# Binder design against Streptobacillus single-stranded DNA-binding protein

The target is single-stranded DNA-binding protein from Streptobacillus.

Target sequence: MKSASFIGRMSYKSNIELKKNVKLIKFELAINKKDSDTEYFKFTAWGKMAEIIETYCQKGVKIWVRAEPRQLKIDGKEFVYFQVEAIELLEFKKENKKEILNNFDW

Starting binder sequence: QHNYGFKSKNPKVQKIYNIIGATAVIYKKLGKKKEGIRELKKIKKIIKKSKFTDNSKANHFLYLKMLKEYLLEPQ

Predicted structure:
């Protein structure tokens, strides 16, 4: 079992993709460290989490993510990405927060 | 449990998410989607009146919306 947690700010996100009729989004978090350079980690989210990230996680928004590190092997080169298992949004744009708190259709 | 993961590092918040998630799963299995949505709405009212911060409430509401949509999905 492998899992890691991150708190960082959205630095990049892809467009929503459909793979086998399931939504997927790729994104990157910038993680600021005291006394060192910013680190960047790459993530993939599926389904409903992909929709949440596309809709509410604009560049600069702070989020918490738990993810499983996964390995891709392409032409003998190994790449690491993180598949999202859970999210929590730590910041919201003002208009999004108002929509969620006051105007969600139930 | 389910892969519509809103989780929290706060144990008290995670306990709430577990209860909400279990509610949706149980009503889905029983074929009682309208009753499940009604229960999620009751939980939303409780959260709205709670002492949680607005950011925390917003996360809870997003999770409740995801579970409502899960209940509405075809079996």
């Amino acid at each position: 079992m492998k899992s890691a947690s991150f708190i960082g700010r959205m630095s990049y996100k892809s467009n929503i993709e459909l793979k086998k009729n399931v939504k997927l989004i790729k994104f990157e978090l910038a993680i600021n460290k005291k006394d060192s350079d910013t680190e960047y980690f790459k993530f993939t989210a599926w389904g409903k989490m992909a929709e949440i990230i596309e809709t509410y996680c604009q560049k600069g928004v702070k989020i918490w993510v738990r993810a499983e590190p996964r390995q891709l092997k392409i032409d003998g080169k190994e790449f690491v990405y993180f598949q999202v298992e859970a999210i929590e949004l730590l910041e919201f744009k003002k208009e999004n927060k108002k929509e969620i708190l006051n105007n969600f259709d139930w | 449990q389910h892969n519509y993961g809103f989780k929290s590092k706060n144990p008290k918040v995670q306990k709430i998410y577990n209860i909400i998630g279990a509610t949706a799963v149980i009503y889905k299995k029983l074929g009682k989607k309208k009753e499940g949505i009604r229960e999620l709405k009751k939980i939303k009212k409780i959260i709205k009146k709670s002492k949680f911060t607005d950011n925390s409430k917003a996360n809870h509401f997003l999770y409740l919306k995801m579970l409502k949509e899960y209940l509405l999905e075809p079996q």

All structures and changes in binding here are computed predictions, not measurements.

## Asparagine 3 to proline, tyrosine 4 to tryptophan

With these swaps in the binder's opening loop, predicted affinity rises. Asn3 grazes target Met49, while Pro3 has no steady partner. Tyr4 rests against target Lys48, while Trp4 only brushes target Glu85.

These contacts do not explain the gain, though proline may usefully stiffen the loop. The candidate becomes the incumbent, the best design so far and the base for further swaps.

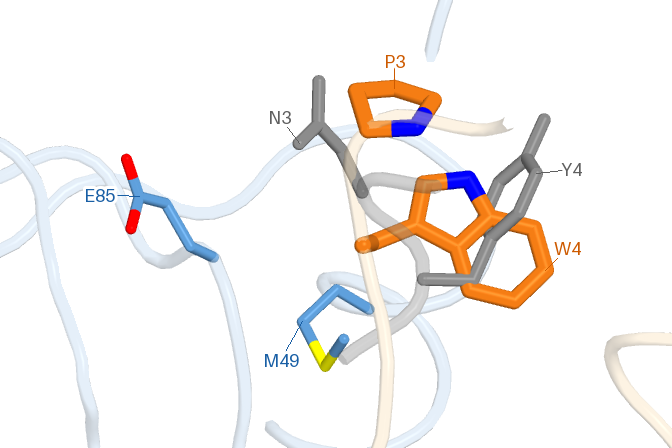
Tyrosine 4 to tryptophan and asparagine 3 to proline near target Met49 and Glu85, with old side chains overlaid in gray, new ones orange and target residues blue. The close-ups each come from a single predicted structure, whose polar contacts are dashed; the text counts only contacts that most of the models share.

## Phenylalanine 6 to lysine, glutamate 73 to arginine

The prediction flags a possible affinity loss for this pair. Binder Phe6 lies against target Ile52 and Ile87, whereas Lys6 only skims Ile87 and Glu88. Arg73 forfeits a salt bridge to target Lys48, and binder Gly5 loses its backbone hydrogen bond to target Ile87. Either swap could be responsible, and neither is kept.

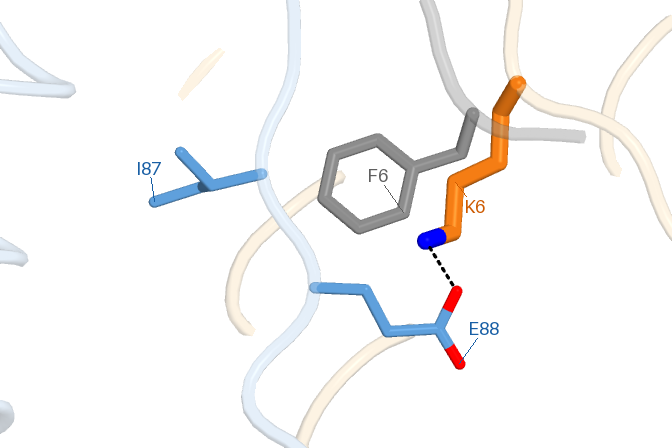
Phenylalanine 6 to lysine, overlaid near target Ile87 and Glu88.

## Leucine 67 to glutamine

Between the incumbent and the leucine 67 to glutamine candidate, the better predicted binder is the candidate. Neither side chain at this helix 3 position touches the target steadily, and binder Tyr17 loses a hydrogen bond to target Glu88. The contacts leave the gain unexplained, but Gln67 joins the incumbent.

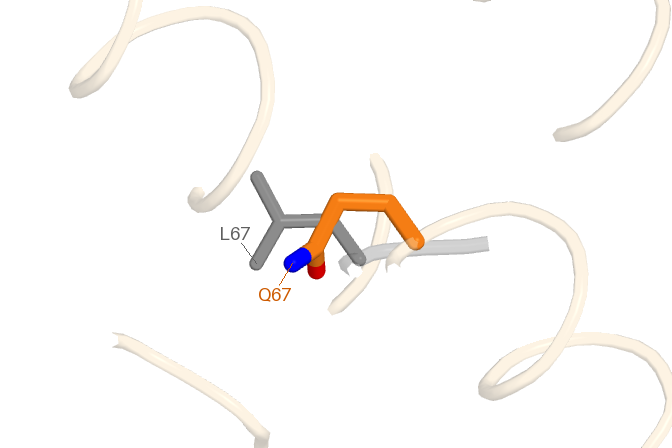
Leucine 67 to glutamine, with no target residue close enough to draw.

## Lysine 41 to asparagine, asparagine 55 to phenylalanine

Placed in the incumbent, these swaps severely impair predicted binding. Position 41, in helix 2, keeps its contact with target Trp106. In helix 3, Asn55 hydrogen-bonds to the target's Lys97 and Leu90 backbone. Phe55 lies against target Glu88, Leu89, Leu90 and Phe92, but its ring cannot make those bonds. That is the likelier cost, although the pairing prevents firm blame.

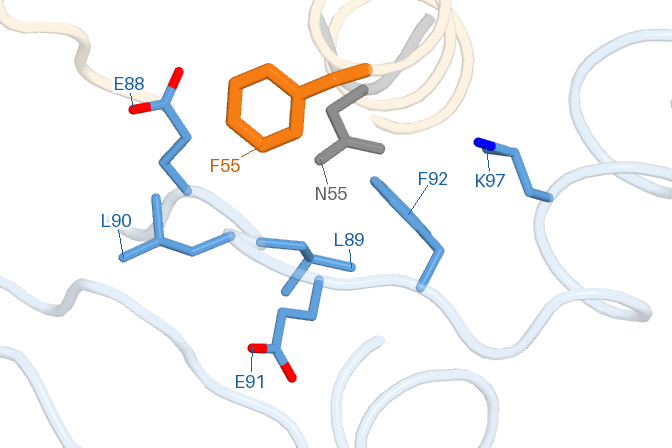
Asparagine 55 to phenylalanine among target Glu88 through Phe92 and Lys97.

## Isoleucine 37 to valine, leucine 62 to glutamine

The takeaway for this pair is that predicted binding deteriorates sharply. In the incumbent, Ile37 touches target Trp106, and Leu62 nestles among target Ile52, Tyr56, Ile100 and Phe104. The candidate cannot be placed reliably on the target. A polar amide probably suits that hydrophobic cluster poorly, though the shorter valine may contribute.

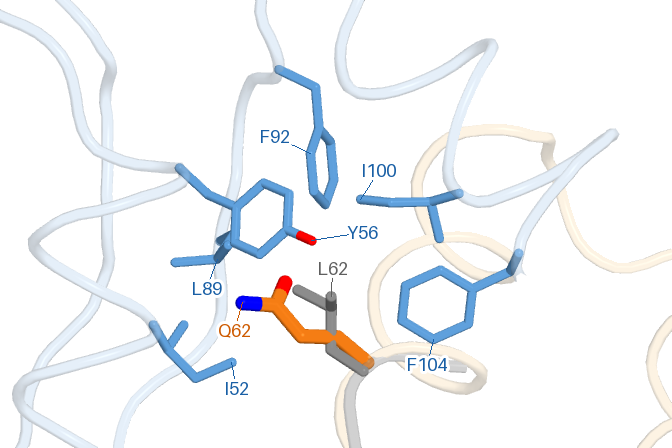
Leucine 62 to glutamine, laid onto the earlier pose near target Ile52, Tyr56, Ile100 and Phe104.

## Lysine 7 to tyrosine

With lysine 7 to tyrosine introduced, predicted affinity holds steady. Both loop residues lean on target Trp64 and share a backbone hydrogen bond with target Ile87, a bond that needs no particular side chain. Contact with target Ala86 disappears, as does the bond from binder Ser8 to target Glu88. The incumbent stays.

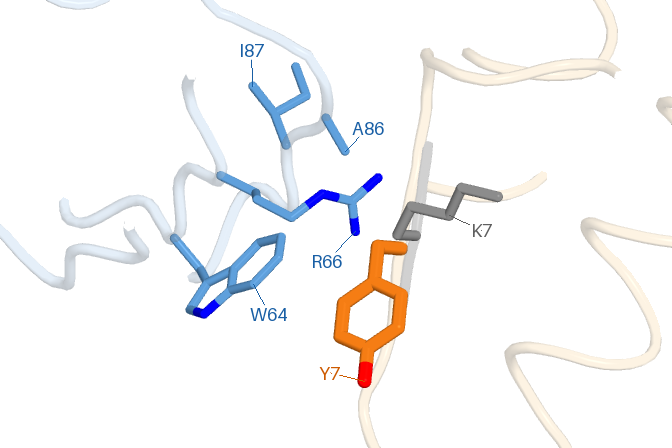
Lysine 7 to tyrosine beside target Trp64, Arg66, Ala86 and Ile87.

## Lysine 68 to arginine, glutamate 69 to lysine

These helix 3 swaps raise a flag for a possible loss of predicted affinity. Arg68 preserves the packing and hydrogen bond with target Trp106. Glu69 forms a salt bridge with target Lys48 but sits near the like-charged target Glu51. Lys69 bridges to Glu51 instead and lies against Lys48. Reversing the charge may simply exchange one repulsion for another.

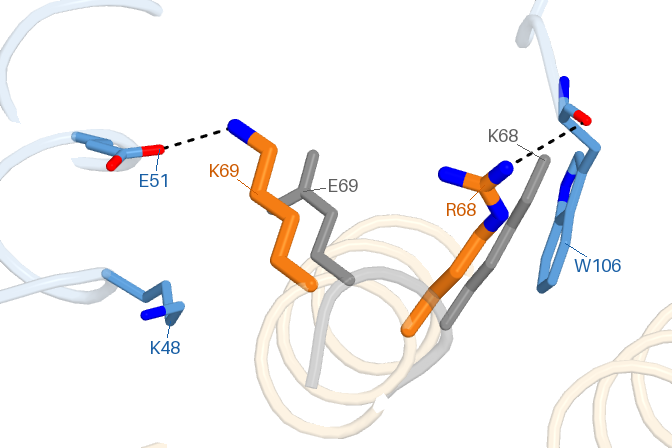
Glutamate 69 to lysine and lysine 68 to arginine near target Lys48, Glu51 and Trp106.

## Lysine 44 to tyrosine, asparagine 59 to serine

Of the incumbent and this candidate, the better predicted binder is the incumbent, by far. Tyr44 in helix 2 keeps contact with target Trp106 and adds Phe104. Ser59 in helix 3 touches target Phe92 but lacks asparagine's hydrogen bond to the target Leu89 backbone.

Binder Asn55 and Gly5 also lose their bonds to the target backbone. Serine may be too short to anchor this network, though Tyr44 could also disturb it.

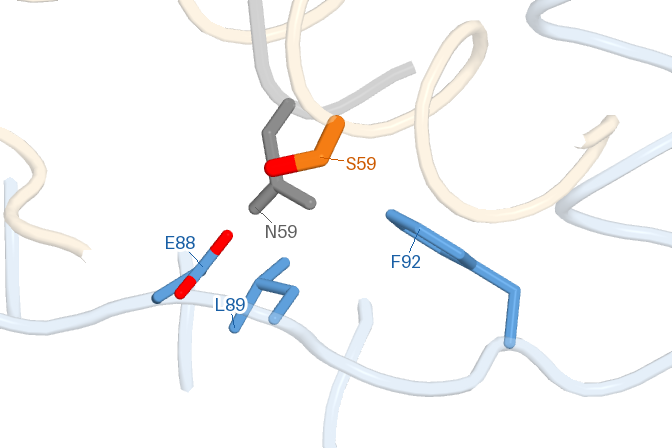
Asparagine 59 to serine near target Glu88, Leu89 and Phe92.

## Phenylalanine 6 to leucine, glutamate 69 to aspartate

Made in the incumbent, these conservative swaps impair modelled binding. Leu6 still touches target Ile87, and Asp69 still pairs with target Lys48. Elsewhere, binder Phe61 leaves target Phe104, binder Leu62 leaves target Ile52, and binder Lys68 loses its bond to target Trp106. Shorter side chains may shift how helix 3 sits.

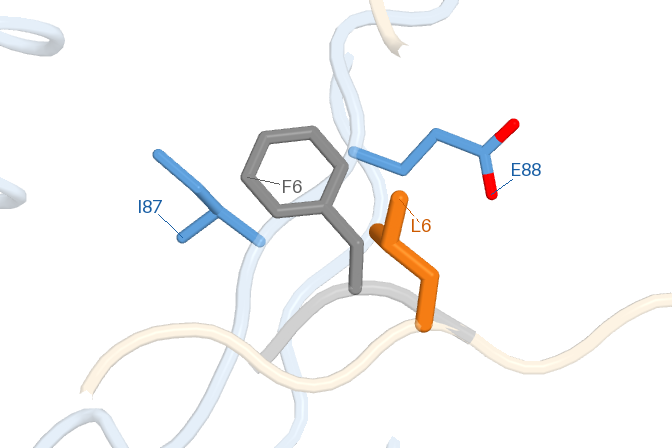
Phenylalanine 6 to leucine, overlaid near target Ile87 and Glu88.

## Asparagine 59 to aspartate

The verdict on asparagine 59 to aspartate is that predicted binding deteriorates greatly. No dependable bound arrangement emerges. Asparagine's amide can donate a hydrogen bond to the target Leu89 backbone, whereas aspartate, nearly the same shape, is charged and lacks that donor. This lone swap isolates the position and suggests that its hydrogen bond matters.

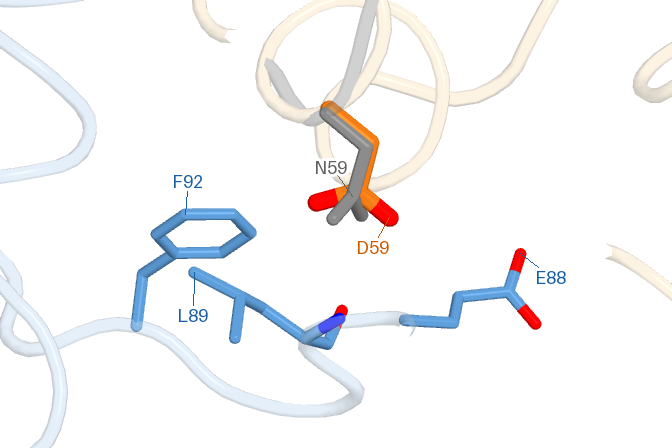
Asparagine 59 to aspartate, laid onto the earlier pose near target Glu88, Leu89 and Phe92.

## Alanine 58 to valine, phenylalanine 61 to tyrosine

With both swaps in helix 3, computed affinity falls. Val58 adds target Leu101 to alanine's contacts with Phe92 and Ile100, and Tyr61 retains target Ile100, Leu101 and Phe104. However, binder Leu62 loses target Phe104. The extra bulk may crowd an already snug hydrophobic patch.

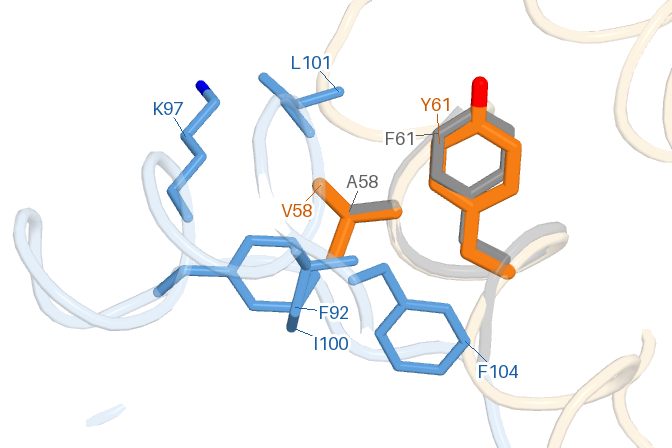
Alanine 58 to valine and phenylalanine 61 to tyrosine near target Phe92, Ile100, Leu101 and Phe104.

## Phenylalanine 6 to threonine, glutamate 69 to tryptophan

The prediction flags this pair as possibly neutral for affinity. Thr6 trades target Ile87 for contact with Trp64 and hydrogen bonds to Glu88, while binder Lys7 and Ser8 lose their hydrogen bonds to the target. Trp69 replaces the salt bridge with packing against target Lys48 and Glu51. Gains and losses may cancel, and the incumbent stands.

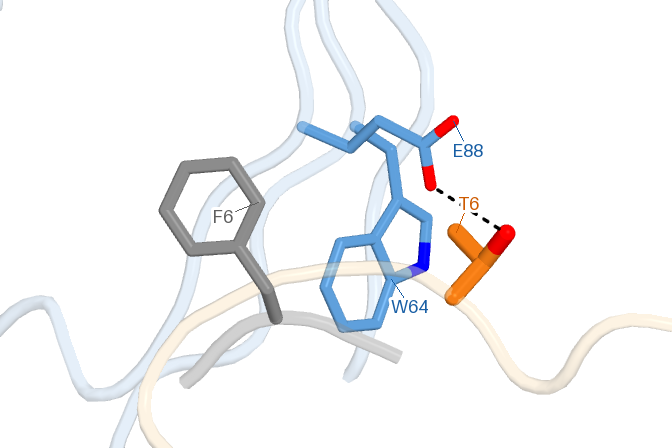
Phenylalanine 6 to threonine, overlaid near target Trp64 and Glu88.

## Histidine 60 to leucine

Of the incumbent and the histidine 60 to leucine candidate, neither is predicted to bind better. This helix 3 position has no lasting target contact in either form, which probably explains the tolerance. Binder Ser8 loses its bond to target Glu88 without evident cost. His60 stays.

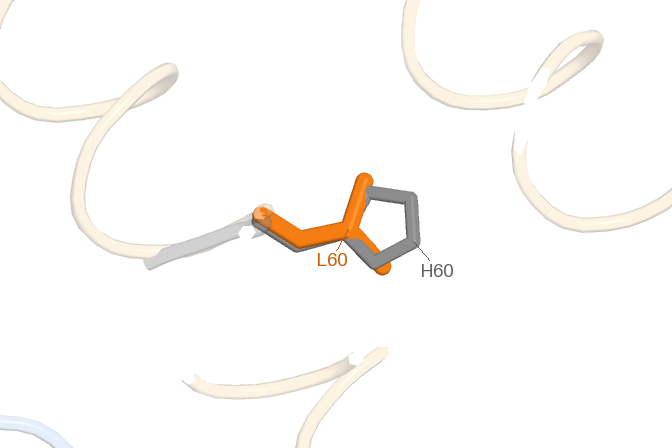
Histidine 60 to leucine, with no target residue near enough to show.

## Leucine 40 to alanine, leucine 62 to aspartate

Introduced into the incumbent, these swaps badly impair predicted binding. The modelled complex is too uncertain to yield contacts. Ala40 removes most of a side chain that meets target Trp106, and Asp62 puts a charge where leucine fills the target's hydrophobic cluster. Both polar replacements of Leu62 thus accompany large losses, though neither is tested alone.

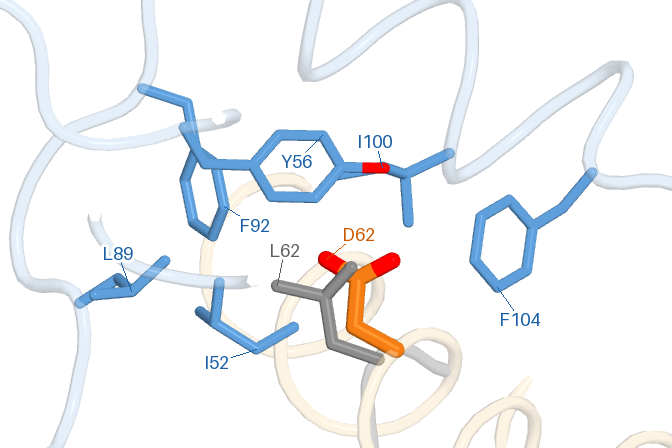
Leucine 62 to aspartate, laid onto the earlier pose near target Ile52, Tyr56, Ile100 and Phe104.

## Leucine 40 to methionine, lysine 57 to arginine

The upshot for this pair is that expected binding deteriorates steeply. Leu40 ordinarily supports target Trp106, while Lys57 only grazes target Leu101. The candidate finds no trustworthy placement, so contacts cannot explain why such mild swaps cost so much. Leucine's branched shape may matter at position 40.

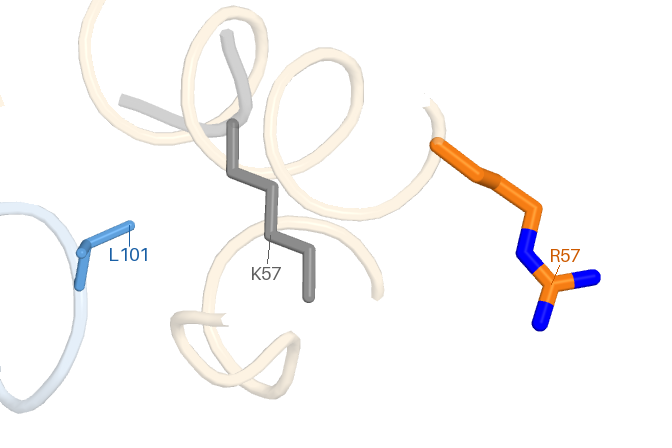
Lysine 57 to arginine, laid onto the earlier pose beside target Leu101.

## Phenylalanine 61 to leucine

With phenylalanine 61 to leucine in place, predicted affinity is about unchanged. Leucine reaches the same target residues, Ile100, Leu101 and Phe104, suggesting that hydrophobic bulk serves here without an aromatic ring. The incumbent keeps Phe61.

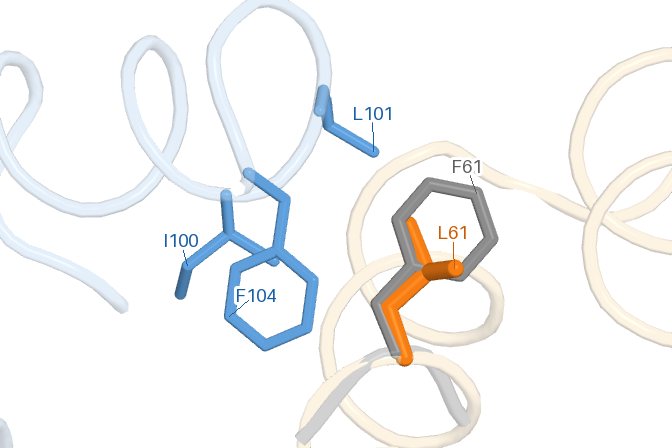
Phenylalanine 61 to leucine against target Ile100, Leu101 and Phe104.

## Lysine 7 to tyrosine, tyrosine 70 to serine

The prediction flags a possible affinity gain for this pair, which enters the incumbent. Tyr7 again keeps contact with target Trp64 and Ile87. Ser70 in helix 3 brushes target Lys48, whereas Tyr70 has no steady contact. Binder His2 now meets target Trp46, and binder Trp4 settles against target Lys48 and Met49, although binder Ser8 and Lys68 lose hydrogen bonds.

Because Tyr7 alone is neutral, the gain points to Ser70 or the combination. Removing a bulky ring may let the opening loop settle closer.

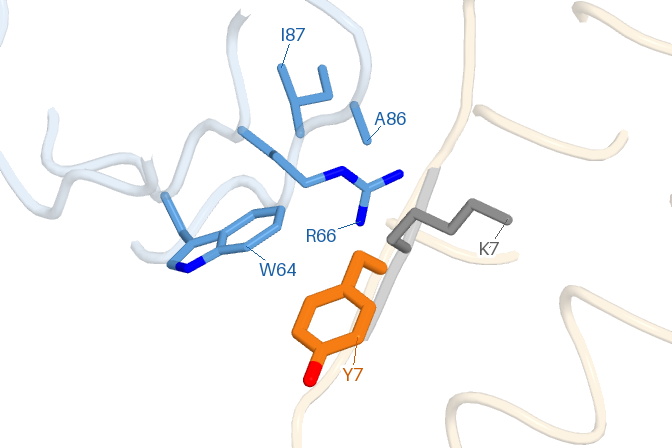
Lysine 7 to tyrosine near target Trp64, Arg66, Ala86 and Ile87.

## What this target wants from a binder

The best design carries Pro3, Trp4, Tyr7, Gln67 and Ser70. It is predicted to bind far better than the starting binder, with a confidently modelled interface.

Final sequence: QHPWGFYSKNPKVQKIYNIIGATAVIYKKLGKKKEGIRELKKIKKIIKKSKFTDNSKANHFLYLKMQKESLLEPQ

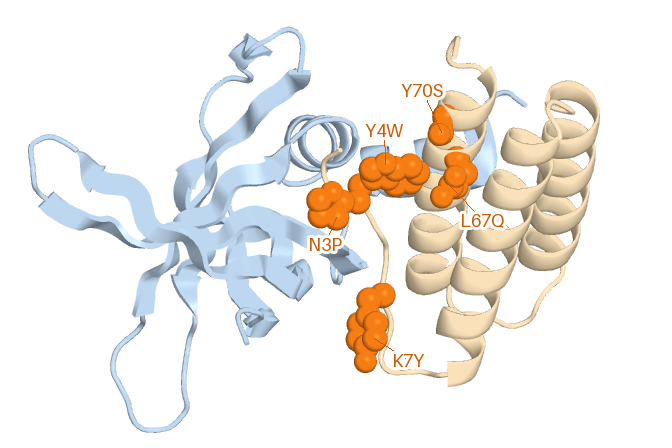
The final complex, with the target pale blue, the binder pale orange and the changed side chains as orange spheres.

The predictions favor a hydrophobic face on helix 3 against target Tyr56, Phe92, Ile100, Leu101 and Phe104: a small alanine at 58, phenylalanine or leucine at 61, and leucine at 62. Beside it, they favor asparagines at 55 and especially 59, bonding to the target backbone. Binder Leu40, Lys41, Lys44, Leu64 and Lys68 surround target Trp106.

In the favored opening loop, Gly5 and Tyr7 pair with the target strand through their backbones, while His2 and Trp4 add packing. Binder Glu69 and Glu73 complement target Lys48, although the bridge from 69 appears replaceable. Small or polar residues are favored at 70 and 67, despite little direct contact.

The predictions argue most directly against aspartate at 59. From paired swaps, they also caution against serine at 59, polar residues at 62, an aromatic at 55, replacing Leu40, added bulk at 58 and 61, and positive charge facing target Lys48.